# Nanobody substitutions against a DUF952 protein

The target was a DUF952 domain-containing protein from an Armatimonadota bacterium. Its site combined loops, helices and strands, with hydrophobic side chains among charged ones.

Target sequence: MESLYHITTGRDWEAAVASDTPYTLSTLGKTLDEVGFIHCSFAGQVARIANHFYRDQTGLVLLTIDPARLQSPVKVESVAGTDEQFPHLYGPLHPEAVVSCQEFAPGPDGVFTFGVRSES

Starting binder, a 118-residue nanobody: QVQLQESGGGLVQAGGSLRLSCAASGTTISTYVLGWYRQAPGKEREFVATIAANGGTNYADSVKGRFTISRDNAKNTVYLQMNSLKPEDTAVYYCAVENTWPGGKPYWGQGTQVTVSS

In silico complex, binder last:
């Protein structure tokens, strides 16, 4: 399975890292307990999800997750309102599974980009 | 497209029980957070219960210990068992598929009437 991605705030991620405890949020403002899984994305989904759901947010980071290091199962399944499938992590995210944490902000035009293939 | 149809409502005396069902079509419900909400005349729709994708439940304080939410993924159905009913439980009950994305809106059923007589 290729890398997974998770959008969160720097504050929320740093709190988990600083306390050396598993990360237990699902989406912005919702917990793993409330949802039952942590929402993740594949590379090709990241920018669209950010532009549709996260445009009014600041202080975001993008976590890159190595699925081989996960301690909980990933299920690739649809969400309400679409047949599109997303990777869902059914358990806490342990910091050792996160191989990168990068600041994630829109460009000057207010649009998020990520993983855009070069077209020439 | 998700379509939800509630059933099982009716008239019951205080202290009685009802079981509501909500059948989903157009998708499977196993990955969804499912909920029950209710709306009494002249009042805003209020939260009753949710069941998360992993089976975890949450209830409004006014129904804790009396109502039980459950799901049967094989039948694509969510249930609300309502015991020890009170007149103040009288409302139209709606099932919902929760939208777990930031700012997302729930998908609603058409509702079923529950009337609890004193």
């Amino acid at each position: 399975m290729e890398s997974l991605y998770h959008i969160t705030t720097g504050r929320d991620w740093e709190a988990a890292v600083a306390s050396d405890t598993p990360y237990t949020l699902s989406t912005l403002g919702k917990t793993l307990d409330e949802v039952g899984f942590i929402h993740c994305s594949f590379a090709g989904q990241v920018a669209r999800i950010a532009n549709h759901f996260y445009r009014d947010q600041t202080g975001l980071v993008l976590l890159t997750i190595d699925p081989a290091r996960l301690q909980s199962p990933v299920k690739v399944e649809s969400v309400a309102g679409t047949d599109e499938q997303f990777p869902h992590l059914y358990g806490p995210l342990h910091p050792e599974a996160v191989v990168s944490c990068q600041e994630f902000a829109p460009g000057p035009d207010g649009v998020f980009t990520f993983g855009v293939r070069s077209e020439s | 497209q998700v379509q939800l149809q509630e059933s099982g409502g009716g008239l019951v005396q205080a202290g009685g029980s009802l079981r509501l069902s909500c059948a989903a079509s157009g998708t499977t419900i196993s990955t969804y957070v499912l909920g029950w909400y209710r709306q009494a005349p002249g009042k805003e729709r209020e939260f009753v219960a949710t069941i998360a994708a992993n089976g975890g439940t949450n209830y409004a304080d006014s129904v804790k210990g009396r109502f039980t939410i459950s799901r049967d993924n094989a039948k694509n159905t969510v249930y609300l068992q309502m015991n020890s009913l009170k007149p103040e439980d009288t409302a139209v009950y709606y099932c919902a598929v929760e939208n777990t994305w930031p700012g997302g809106k729930p998908y609603w059923g058409q509702g079923t009437q529950v009337t609890v007589s004193s």

Numbering is sequential along each chain. Initially, the binder's CDR1 loop lay along target residues Glu77 to Ala80, and CDR2 along Val35 to Phe37. In CDR3, Trp101 and Pro102 covered a largely hydrophobic target patch including Leu28, Ile49, Phe53 and Phe86.

All structures and substitution effects were computed rather than measured. Each variant was built from, and compared with, the incumbent, the best binder design so far.

## 1. Position 53

One would expect alanine 53 to glutamate to make binding much weaker. In CDR2, Ala53 had rested against target Phe37 and formed a backbone hydrogen bond with target Val35. The variant had no reliable pose, perhaps because a long, charged side chain suited this close contact poorly.

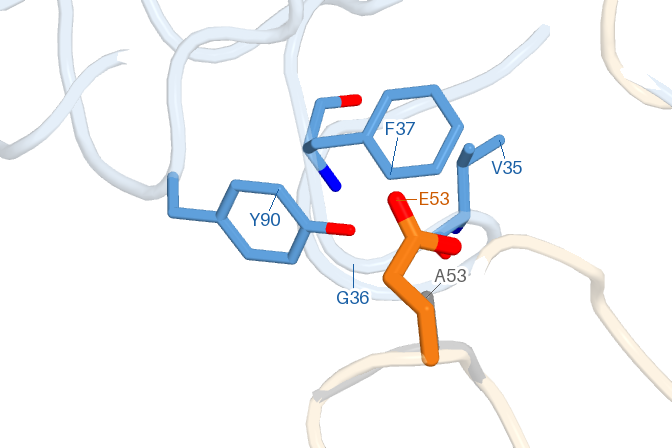
Alanine 53 (gray) to glutamate (orange), overlaid on the earlier pose, with target Val35 and Phe37 (blue). Only one of the repeated predictions is pictured each time, with dashes for its possible hydrogen bonds; only those that persist from model to model count as bonds in the text.

## 2. Positions 27, 53 and 107

Threonine 27 to asparagine, alanine 53 to tyrosine and tyrosine 107 to serine seemed to hurt predicted binding badly. Binder Thr27 had lacked a steady contact, while Tyr107 had touched target Ala80. No dependable complex emerged; crowding at position 53 was one possible cause.

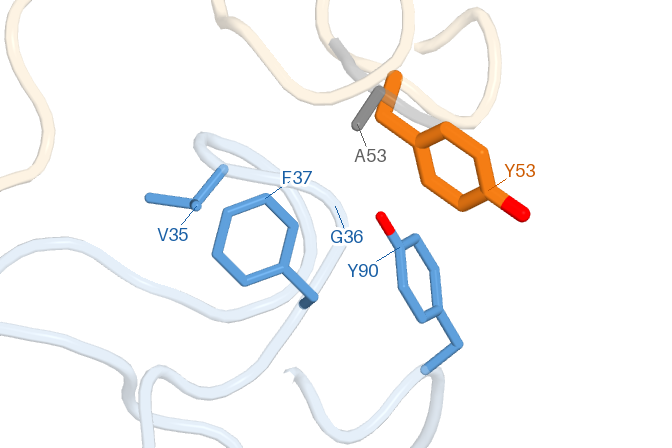
Alanine 53 to tyrosine, with target Val35 and Phe37.

## 3. Positions 52 and 100

Checked in silico, alanine 52 to arginine with threonine 100 to tyrosine looked like a major downgrade. Both original residues had contacted target Val35, and Thr100 had hydrogen-bonded to target Thr27 and His39. The binder's placement became uncertain, possibly from the added bulk.

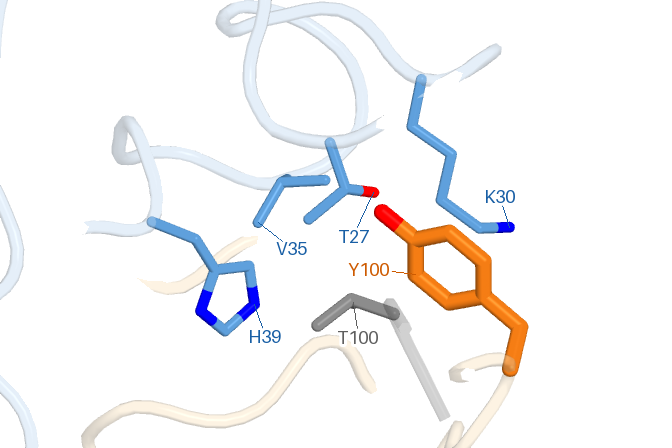
Threonine 100 to tyrosine, overlaid on the earlier pose, with target Val35 and His39.

## 4. Position 58

In the asparagine 58 to lysine variant, the modelled interaction was strengthened. Asn58 in CDR2 had made no steady contact, whereas lysine grazed target Asp33, suggesting a helpful charge attraction. Binder Thr31 gained contact with target Phe37 and His88, while binder Tyr32 and Tyr107 left target Val79 and Ala80, respectively. This variant became the incumbent.

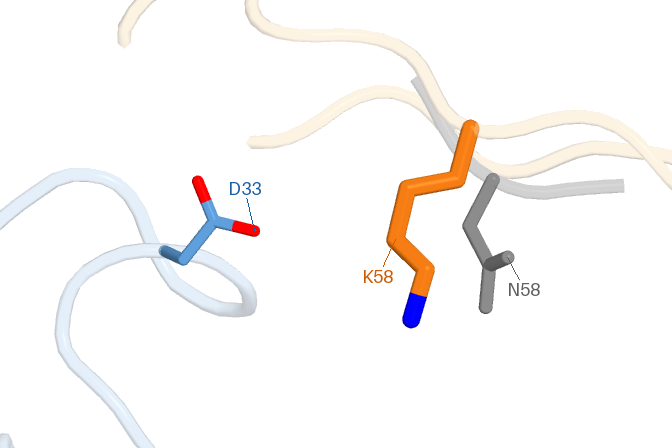
Asparagine 58 to lysine, with target Asp33.

## 5. Positions 27, 54 and 100

One would expect threonine 27 to isoleucine, asparagine 54 to threonine and threonine 100 to valine to weaken binding greatly. Binder Thr27 had hydrogen-bonded to target Gly81, Asn54 had touched target Gly36 and Tyr90, and the Thr100 hydroxyl had bonded to target His39. No trustworthy pose remained, and the effects could not be separated.

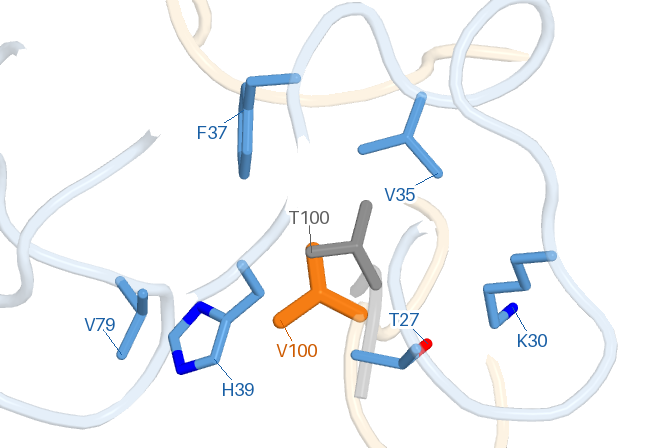
Threonine 100 to valine, with target Val35, His39 and Val79.

## 6. Position 100

Threonine 100 to aspartate seemed very harmful to predicted binding. Threonine had sat against target Val35 and His39, and the variant found no convincing placement. A carboxylate probably paid too much for shedding water in this partly nonpolar spot.

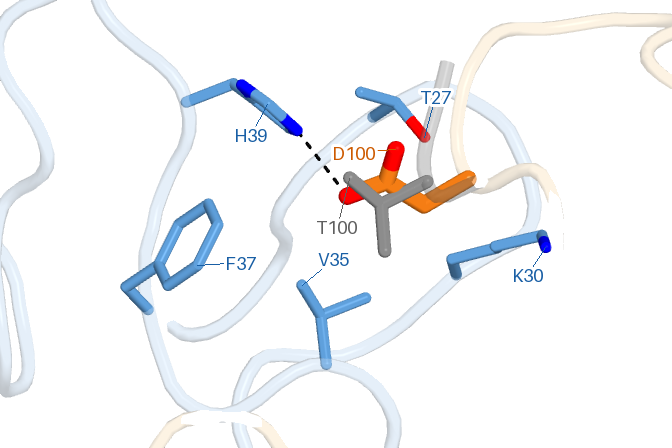
Threonine 100 to aspartate, with target Val35 and His39.

## 7. Positions 32, 58 and 100

Checked in silico, tyrosine 32 to arginine, lysine 58 to arginine and threonine 100 to valine looked like a wash. Arg32 hydrogen-bonded to target Ser78, and Arg58 formed a salt bridge with target Asp33. Val100 exchanged target Val35 and His39 for Val79. The threonine hydroxyl was thus dispensable here, though the arginines may have offset its loss. The incumbent stayed.

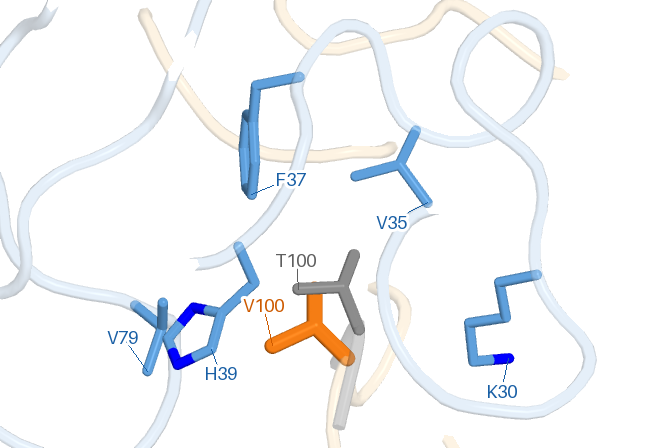
Threonine 100 to valine, with target His39 and Val79.

## 8. Positions 31, 53 and 100

With threonine 31 to valine, alanine 53 to serine and threonine 100 to serine, the modelled interaction was greatly weakened. Binder Thr31 and Ala53 had both leaned on target Phe37, and Thr100 on target Val35. These modest changes together left no reliable pose and no identifiable culprit.

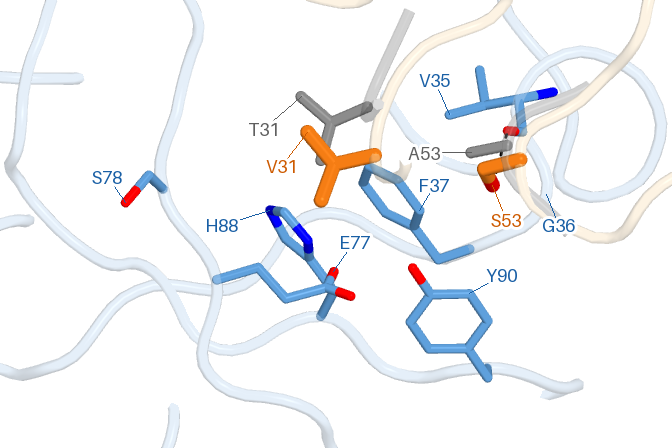
Threonine 31 to valine and alanine 53 to serine, with target Phe37 and Glu77.

## 9. Positions 27, 52 and 100

One would expect the variant combining threonine 27 to valine, alanine 52 to glutamine and threonine 100 to valine to bind far more weakly. It removed hydroxyls that had bonded to target Gly81 and His39 and added bulk beside target Val35. Any of these might have explained its uncertain placement.

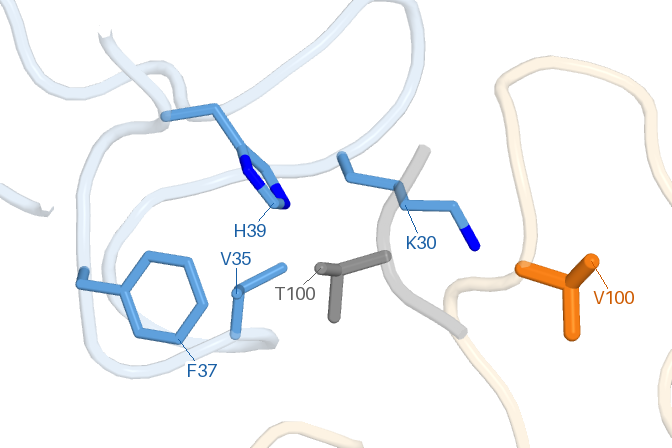
Threonine 100 to valine, overlaid on the earlier pose, with target Val35 and His39.

## 10. Positions 33 and 104

Valine 33 to isoleucine with glycine 104 to serine seemed to help predicted binding. In CDR1, valine had reached only target Val35; the longer isoleucine also met target Lys30 and Glu34. In CDR3, Ser104 hydrogen-bonded to that lysine, where glycine had made no steady contact. Both substitutions were carried forward.

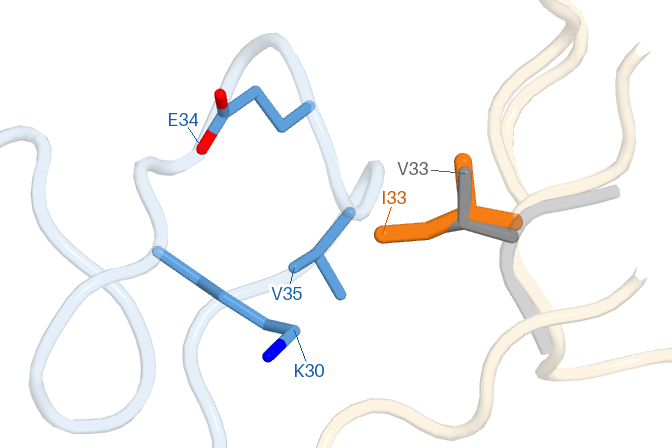
Valine 33 to isoleucine, with target Lys30, Glu34 and Val35.

## 11. Position 54

Checked in silico, asparagine 54 to tryptophan looked like a severe downgrade. Asparagine had fitted against target Gly36 and Tyr90. No dependable complex emerged, suggesting that the indole ring could not reproduce that fit.

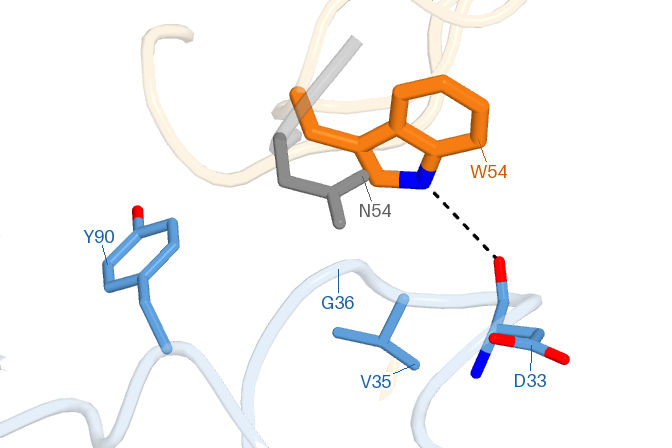
Asparagine 54 to tryptophan, with target Gly36 and Tyr90.

## 12. Positions 30, 32 and 55

With serine 30 to arginine, tyrosine 32 to methionine and glycine 55 to aspartate, the modelled interaction was strengthened. Serine had lacked a steady partner, but Arg30 formed a salt bridge with target Glu77. Met32 kept tyrosine's contact with target Ala80, and position 55 still made no lasting contact. The charge pair was a plausible, unisolated cause. All three substitutions entered the incumbent.

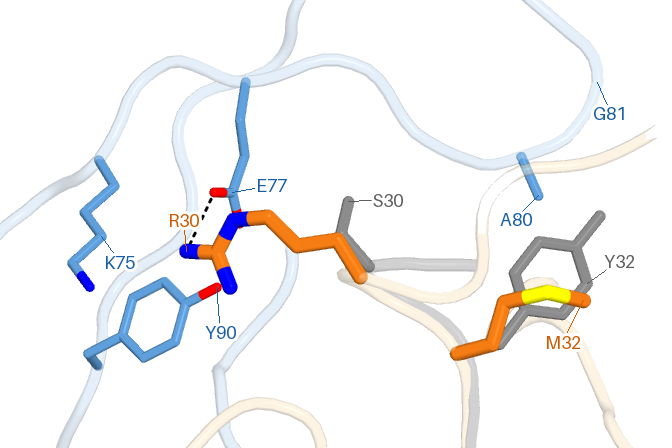
Serine 30 to arginine and tyrosine 32 to methionine, with target Glu77 and Ala80.

## 13. Positions 54 and 101

One would expect asparagine 54 to isoleucine with tryptophan 101 to tyrosine to weaken binding sharply. Trp101 had spanned target His39, Ile49, Phe53, Val79 and Phe86, which a smaller ring might cover poorly. The pose became uncertain, though replacing Asn54 could also have been responsible.

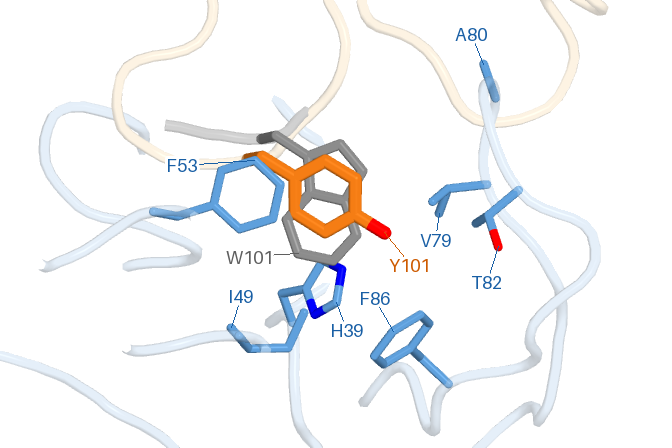
Tryptophan 101 to tyrosine, with target Ile49, Phe53 and Phe86.

## 14. Position 53

Alanine 53 to leucine seemed to hurt predicted binding severely. Leucine kept alanine's contacts, but binder Arg30 lost its salt bridge and Thr31 left target Phe37 and Glu77. Extra bulk in CDR2 apparently displaced the neighboring CDR1.

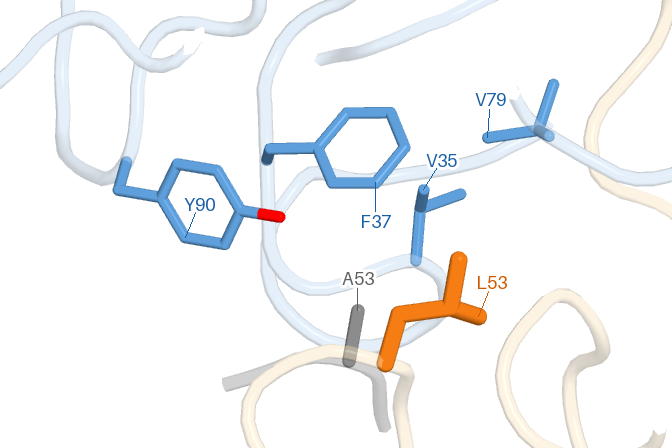
Alanine 53 to leucine, with target Val35 and Phe37.

## 15. Positions 27, 99 and 101

Checked in silico, threonine 27 to asparagine, asparagine 99 to valine and tryptophan 101 to proline looked like a large downgrade. Binder Thr27 and Asn99 had only brushed the target. Removing the indole from the hydrophobic patch was therefore the likeliest, though unproven, reason that no convincing pose remained.

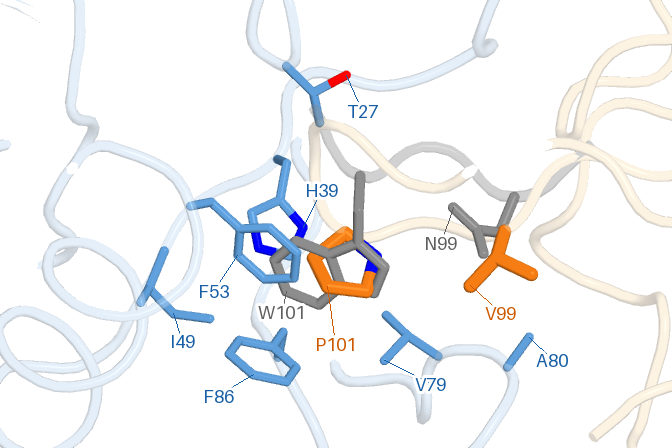
Tryptophan 101 to proline and asparagine 99 to valine, with target Phe53, Ala80 and Phe86.

## 16. Positions 30 and 31

With arginine 30 to tyrosine and threonine 31 to histidine, the modelled interaction was much weakened. Tyr30 had no steady partner, and His31 replaced threonine's packing with a hydrogen bond to target Glu77. Contacts also shifted in CDR2 and CDR3. The new bonds apparently did not repay the lost salt bridge and packing.

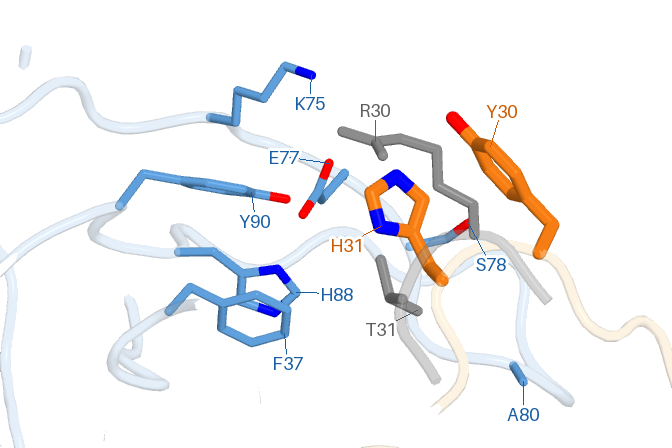
Arginine 30 to tyrosine and threonine 31 to histidine, with target Phe37 and Glu77.

## 17. Position 33

One would expect isoleucine 33 to valine to weaken binding. This reversion kept the contact with target Val35 but gave up target Lys30 and Glu34. Because binder Ser104 remained, it isolated a predicted benefit from isoleucine's extra carbon.

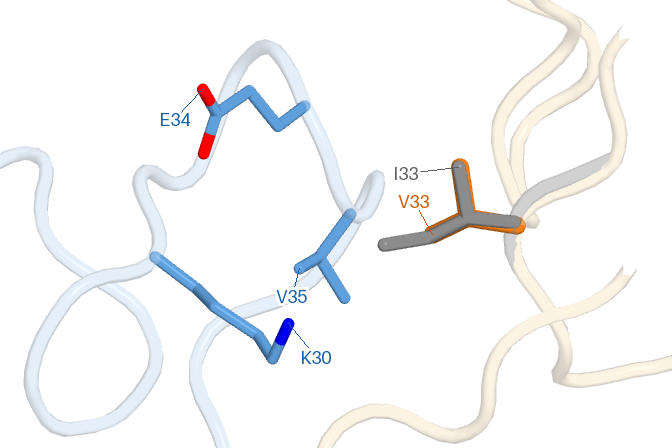
Isoleucine 33 to valine, with target Lys30, Glu34 and Val35.

## 18. Positions 52 and 102

Alanine 52 to lysine with proline 102 to isoleucine seemed very damaging to predicted binding. Ile102 retained proline's contacts, and Lys52 reached beyond target Val35 to Asp33 and Glu34. However, binder Ile33 lost target Lys30 and Glu34, and binder Ala53 lost its backbone hydrogen bond. Lysine may have crowded its neighbors, or proline's rigidity may have mattered.

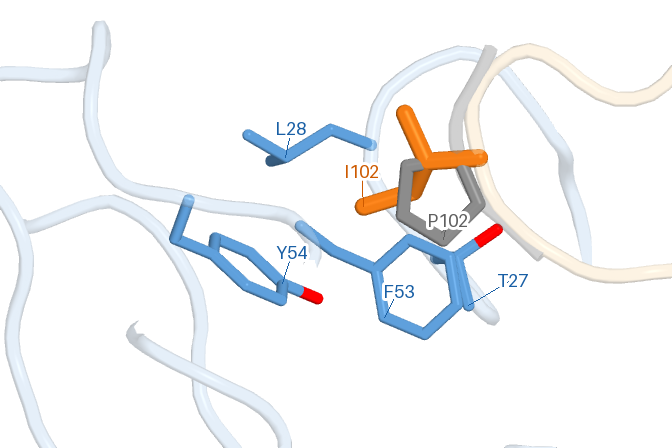
Proline 102 to isoleucine, with target Thr27, Leu28, Phe53 and Tyr54.

## 19. Position 54

Checked in silico, asparagine 54 to threonine looked like a major downgrade. Threonine touched target Gly36 and Tyr90 just as asparagine had, so the contacts did not explain the result.

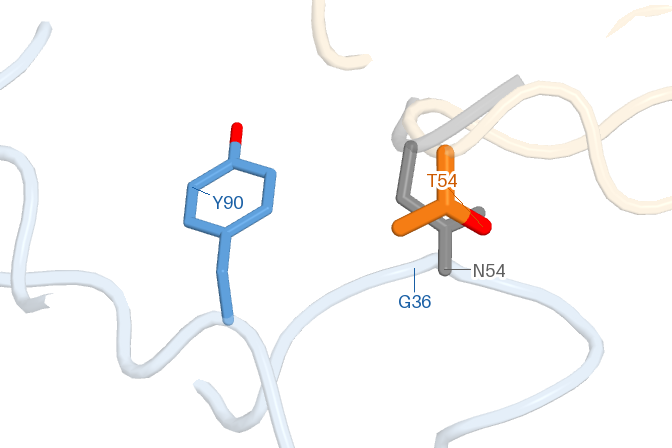
Asparagine 54 to threonine, with target Gly36 and Tyr90.

## The final design and what the predictions favored

Variant 12 was the best overall, with far better predicted binding than the start. It carried Arg30, Met32, Ile33, Asp55, Lys58 and Ser104.

Final sequence: QVQLQESGGGLVQAGGSLRLSCAASGTTIRTMILGWYRQAPGKEREFVATIAANDGTKYADSVKGRFTISRDNAKNTVYLQMNSLKPEDTAVYYCAVENTWPGSKPYWGQGTQVTVSS

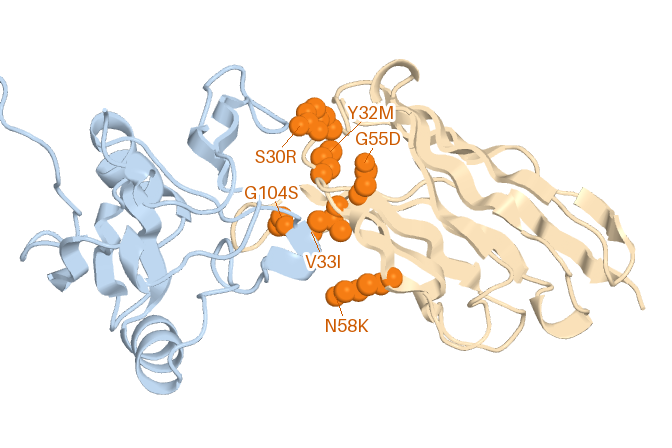
The final complex, with the target pale blue, the binder pale orange and substituted side chains as orange spheres.

The predictions favored keeping binder Trp101 and Pro102 on the target's hydrophobic patch, although neither was changed alone. Binder position 100 suited a small, uncharged residue: threonine was retained, and valine was tolerated in only one combination. In CDR2, they favored compact Ala52 and Ala53 against target Val35, with the backbone hydrogen bond intact, and Asn54 beside target Gly36 and Tyr90. In CDR1, Thr31 packed against target Phe37 and Glu77, and isoleucine outperformed valine at position 33.

Around this core, the favored design paired opposite charges: binder Arg30 with target Glu77, binder Lys58 with target Asp33, and binder Glu98 with target Lys30, which also hydrogen-bonded to binder Ser104. The predictions argued against enlarging binder Ala53, replacing Asn54 or putting aspartate at position 100. On the weaker evidence of combined substitutions, they also discouraged enlarging Ala52, shrinking Trp101 or giving up the Arg30 salt bridge.